Substitutions in a minibinder against soluble inorganic pyrophosphatase

The target was soluble inorganic pyrophosphatase from Mesangiospermae.

Target sequence: MGGPVRHQQTRLVPLVLGGRLPSLAAATWRVAPPASSSSGDETSIGQGMSEEDKTAAAEQPKRAPKLNERILSSLSRRSVAAHPWHDLEIGPGAPAVFNVVVEITKGSKVKYELDKKTGLIKVDRVLYSSVVYPHNYGFIPRTLCEDNDPMDVLVLMQEPVIPGSFLRARAIGLMPMIDQGEKDDKIIAVCADDPEYRHYNDISELSPHRLQEIKRFFEDYKKNENKEVAVDAFLPATTARDAIQYSMDLYAQYILQSLRQ

Starting binder: DWDEEEEKEVKKLKKQLKKALRRLMKNPDNAKEFYEVAKKIIRELFKFASSNRRARKLFELVLFVAEMVLGGDFDKKEFREKLKKIDKI

All structures and binding effects described here were computed, and would need to be confirmed by experiment.

1. The first design carried Lys39→Ile/Leu63→Tyr/Glu67→Asp. Lys39 had rested against target Ala252, Gln253 and Leu256, and Leu63 against Leu259, which Glu67 grazed. The modelled interaction was essentially unchanged, so the starting binder remained the baseline. Ile39 lost target Ala252 and Asp67 had no steady partner, while Tyr63 added Trp29; gains and losses may have cancelled.

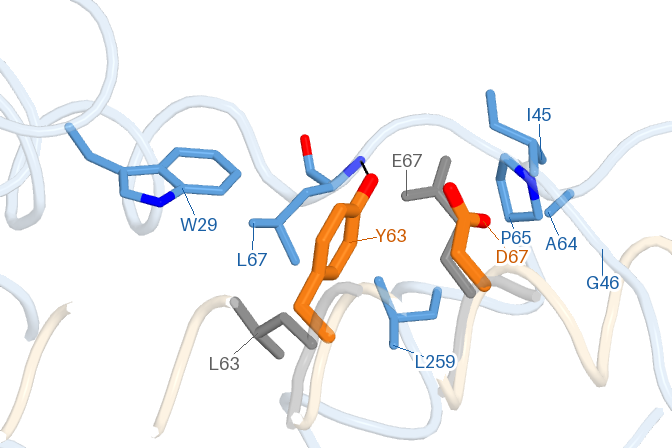
Leu63→Tyr/Glu67→Asp near target Trp29 and Leu259, with old side chains gray, new ones orange and target residues blue. In every panel, a dashed line is a polar contact in that particular model; the description keeps to bonds found in a majority of the models.

2. Ala55→Leu enlarged a residue in the third helix that had no steady target contact. The modelled interaction became far weaker, and no reliable binding arrangement emerged. Contacts do not explain this, although leucine may have crowded the binder's own fold.

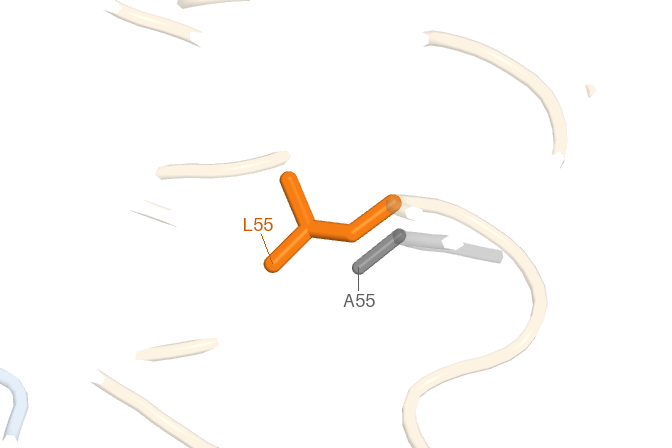
Ala55→Leu, with no target residue close enough to show.

3. Phe59→Tyr added a hydroxyl to a third-helix ring that had brushed target Ile255. This strengthened the modelled interaction and became the baseline. The binder shifted and Tyr59 lay against target Trp29, suggesting a useful aromatic pairing.

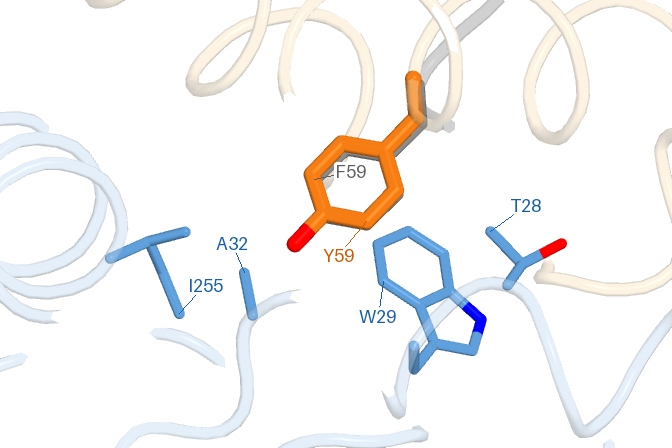
Phe59→Tyr with target Trp29 and Ile255.

4. In Tyr35→Asp/Leu45→Ile/Tyr59→Arg, the original residues had contacted target Leu256, Arg142 (lightly) and Trp29, respectively. A much weaker modelled interaction resulted, with the binder placed differently. Asp35 kept target Leu256 and formed a salt bridge with Arg260, but Arg59 found no steady partner. Losing the aromatic rings plausibly outweighed the new charge pair.

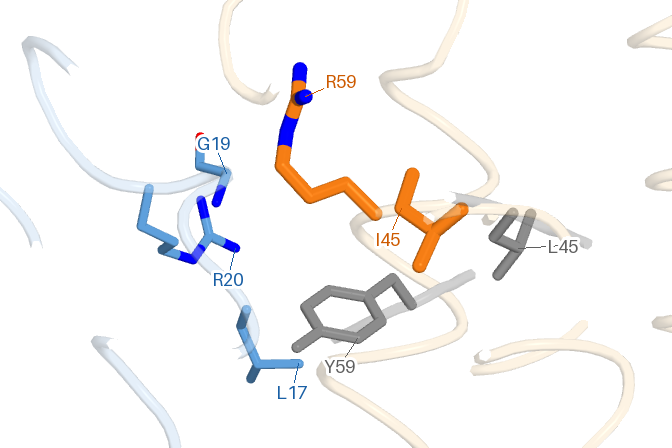
Tyr59→Arg/Leu45→Ile, with target Leu17, Gly19 and Arg20.

5. Leu45→Ala shortened a second-helix side chain that only skimmed target Arg142. The modelled interaction weakened. Ala45 made no steady contact and the binder docked differently, so leucine may have mattered more for supporting the binding helix than for touching the target.

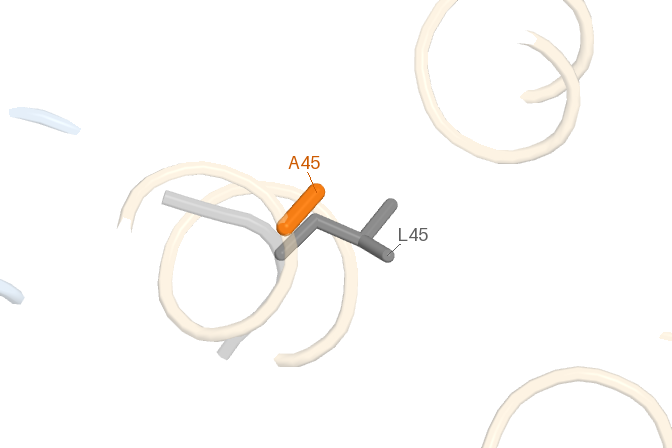
Leu45→Ala, with no target residue in range.

6. Lys39→Thr placed a short, branched residue where lysine had met target Ala252, Gln253 and Leu256. The modelled interaction held level, and the baseline stood. Thr39 lost target Leu256, while binder Phe46 gained Ala252. Lysine's charge appeared dispensable here.

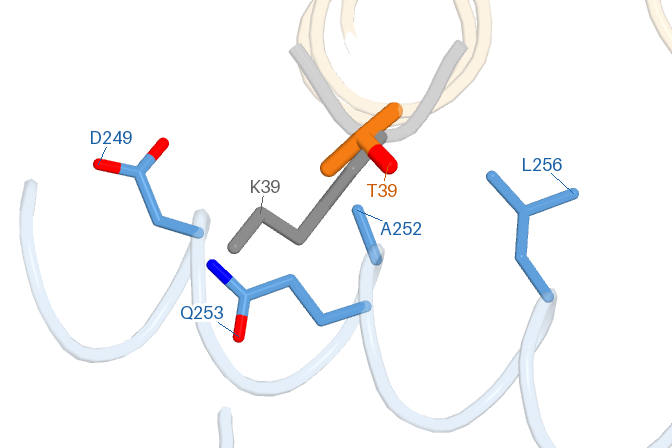
Lys39→Thr with target Asp249, Ala252, Gln253 and Leu256.

7. Tyr35→Leu/Phe48→Ser/Arg56→Glu altered residues that had, in turn, leaned on target Leu256, hydrogen-bonded through the backbone to Arg142, and lain against Leu24. Little changed in the modelled interaction, and the design was not retained. The replacements made only glancing contacts, and binder Trp2 and Lys47 left target Pro92. Why these losses were tolerated was unclear.

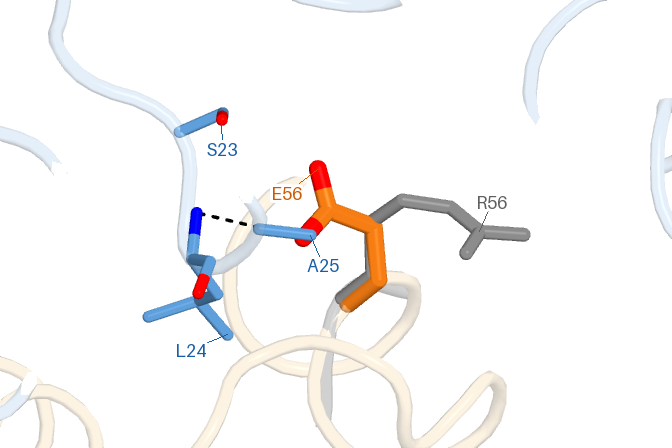
Arg56→Glu with target Ser23, Leu24 and Ala25.

8. Tyr35→Asn/Ile42→Val reduced two second-helix residues that had covered target Leu256, with Ile42 also reaching Ala252. The modelled interaction weakened sharply, leaving no dependable placement of the binder. Removing nonpolar surface around target Leu256 was a likely cause, though neither substitution was tested alone.

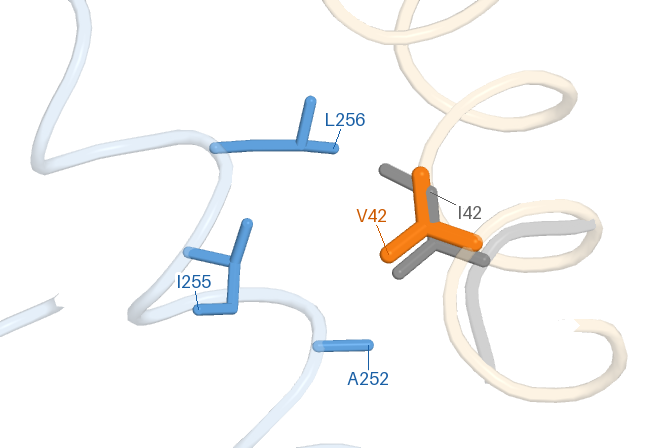
Ile42→Val with target Ala252, Ile255 and Leu256.

9. Leu70→Phe/Lys82→Gln changed a third-helix residue resting on target Arg260 and a fourth-helix residue without steady contact. The modelled interaction grew stronger, and both substitutions entered the baseline. Phe70 spanned target Leu256, Leu259 and Arg260, and binder Ser50 gained a hydrogen bond to the Asp87 backbone. Since Gln82 stayed off the interface, the broad ring on a leucine-rich surface was the likelier, though unisolated, contributor.

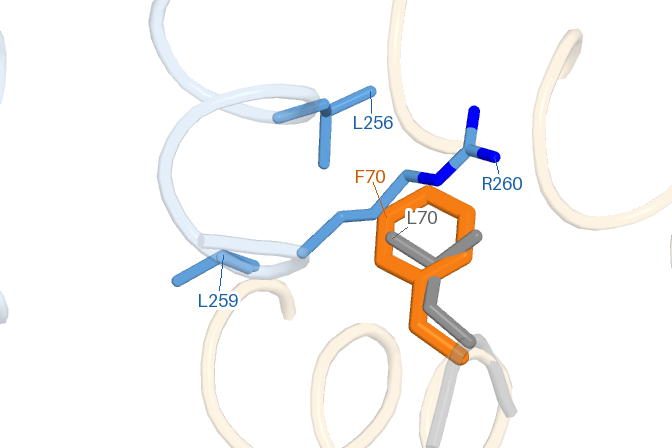
Leu70→Phe with target Leu256, Leu259 and Arg260.

10. Ser50→Asp/Arg56→Phe/Ala66→Val came next. Ser50 had bonded to the backbone of target Asp87, Arg56 now lacked a steady partner, and Ala66 grazed Leu256 and Leu259. Together they weakened the modelled interaction. Val66 settled against those leucines, Phe56 met target Gln9, and Asp50 formed a salt bridge with Arg142 but sat near the similarly charged Glu89. Binder Ile42 also lost Ala252 and Leu256, so repulsion and disturbed packing may both have contributed.

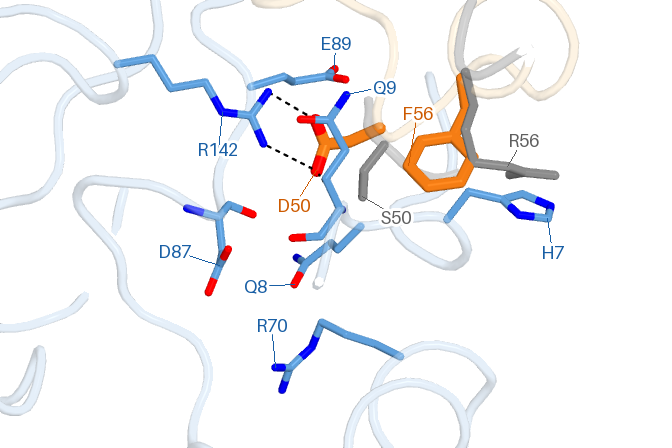
Ser50→Asp/Arg56→Phe with target Gln9, Asp87, Glu89 and Arg142.

11. Ile42→Thr/Ser50→Asp replaced the isoleucine on target Ala252 and Leu256 and the loop serine bonded to Asp87. The modelled interaction was far weaker. Thr42 scarcely reached target Leu256, and Asp50 again paired with Arg142 while lying close to Glu89. New hydrogen bonds to Glu89 apparently could not offset poorer nonpolar packing and neighbouring negative charges.

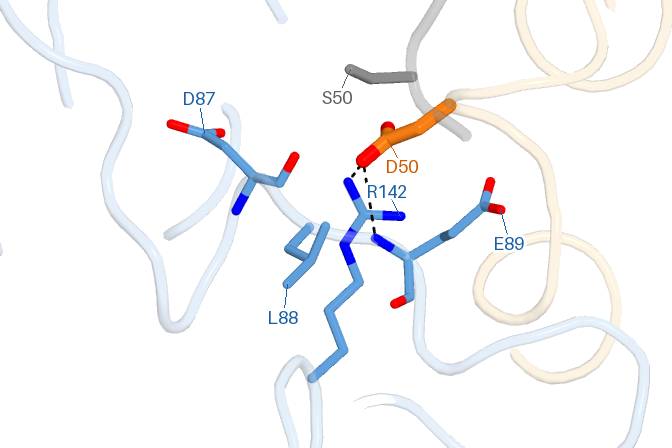
Ser50→Asp with target Asp87, Glu89 and Arg142.

12. Glu9→Arg/Ser51→Arg/Glu60→Met involved only residues without steady target contacts. A large loss of strength followed in the modelled interaction. Arg9 bonded to the backbone of target Pro92, Arg51 brushed Glu89 and Met60 met Arg30. However, binder Lys47 lost Pro92 and Phe70 lost Leu256, so the new contacts may have drawn the binder from a better position.

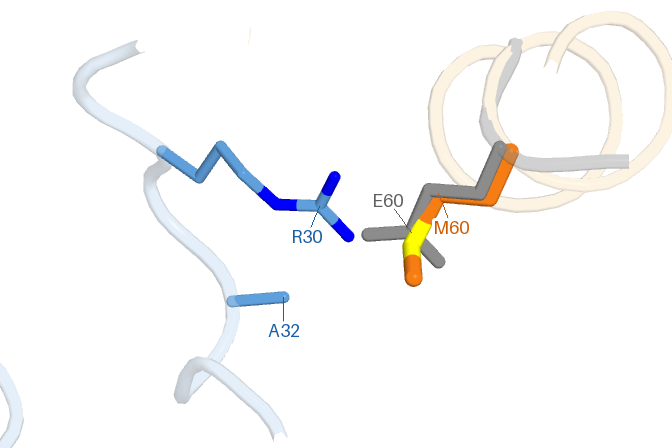
Glu60→Met with target Arg30 and Ala32.

13. In Glu6→Leu/Ala49→Met/Ser51→Arg, only Ala49 had previously touched the target, lightly, at Glu89. The modelled interaction strengthened, making this the baseline. Arg51 formed a salt bridge with target Glu89 and lay against Pro92, while Leu6 and Met49 made marginal contacts. Binder Ile42 gained Ile255 and Phe46 gained Ala252, although Phe46 lost its bond to Arg142. Positive charge plausibly suited this acidic target loop, but design 12 suggested that Arg51 depended on the accompanying substitutions.

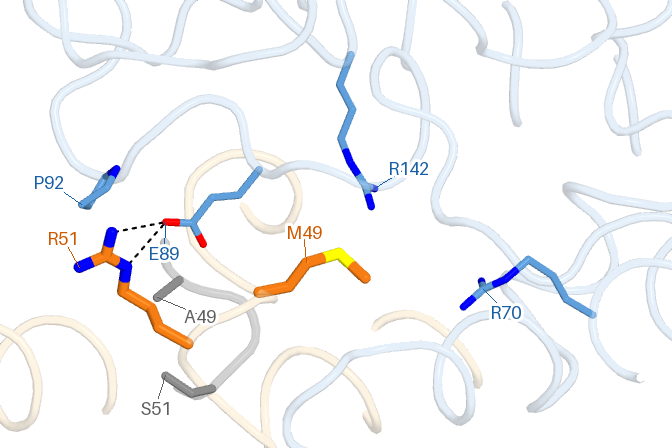
Ser51→Arg/Ala49→Met with target Glu89, Pro92 and Arg142.

14. Arg56→Phe was now tested alone, at a position with no steady target contact. It left the modelled interaction weaker. Phe56 found no partner either, and as the binder shifted, Phe70 lost target Arg260 and Ser50 rearranged against Glu89. The effect was presumably indirect.

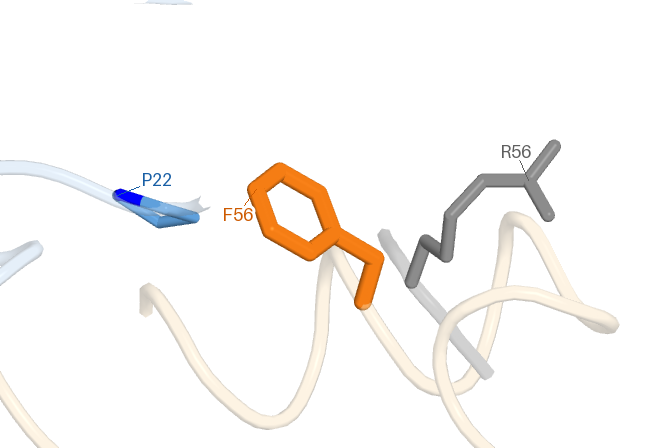
Arg56→Phe with target Pro22.

15. Lys19→Ala/Ile42→Thr changed a first-helix residue away from the interface and the isoleucine seated among target Ala252, Ile255 and Leu256. Again the modelled interaction weakened. Ala19 made no steady contact, and Thr42 retained only Ala252. Consistent with designs 8 and 11, a smaller side chain seemed unable to fill this nonpolar site.

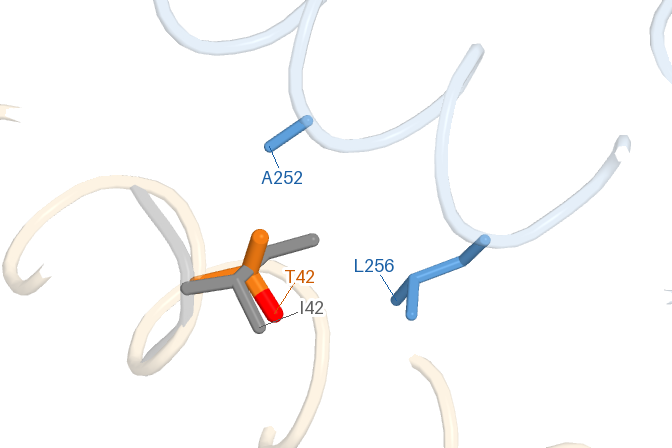
Ile42→Thr with target Ala252 and Leu256.

16. Tyr35→Trp/Lys39→Phe enlarged two residues bordering target Leu256, of which Lys39 also touched Ala252 and Gln253. The modelled interaction became much weaker. Trp35 added target Leu17, and Phe39 exchanged Leu256 for Asp249. Binder Arg43 lost its packing against Met248 and Asp249, and Phe46 against Ile90, suggesting that the bulky rings had displaced the second helix.

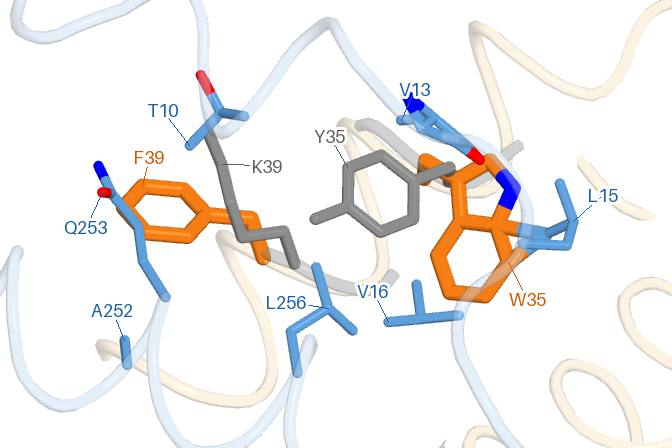
Lys39→Phe/Tyr35→Trp with target Ala252, Gln253 and Leu256.

Design 13 was the best overall. It carried Glu6→Leu/Ala49→Met/Ser51→Arg/Phe59→Tyr/Leu70→Phe/Lys82→Gln, and its modelled interaction was far stronger than the starting binder's, with a confidently predicted interface.

Final binder: DWDEELEKEVKKLKKQLKKALRRLMKNPDNAKEFYEVAKKIIRELFKFMSRNRRARKLYELVLFVAEMVFGGDFDKKEFREQLKKIDKI

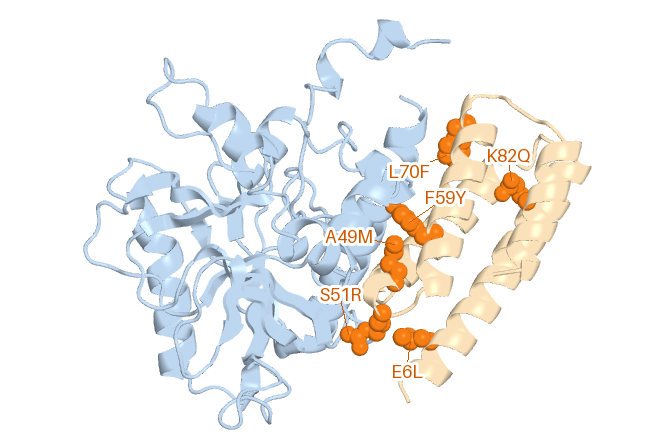
The final complex, with the target pale blue, the binder pale orange and substituted side chains as orange spheres.

The predictions favored nonpolar coverage of the target helix from Tyr251 to Arg260, using isoleucine at binder position 42, leucine at 63 and aromatic rings at 46 and 70. Tyrosine was preferred to phenylalanine at 59, although its Trp29 contact did not persist. Charged partners suited the acidic residues, with binder Arg43 at target Asp249 and Arg51 at Glu89, while binder Phe46 and Lys47 made backbone hydrogen bonds to target Ile90 and Gly91. Binder positions 35 and 39 tolerated some medium-sized replacements.

The predictions argued against shrinking binder Leu45 or introducing Leu55 or Phe56. On evidence from combined substitutions, they also disfavored smaller residues at 42, aspartate at 50 beside target Glu89, and bulkier rings at both 35 and 39.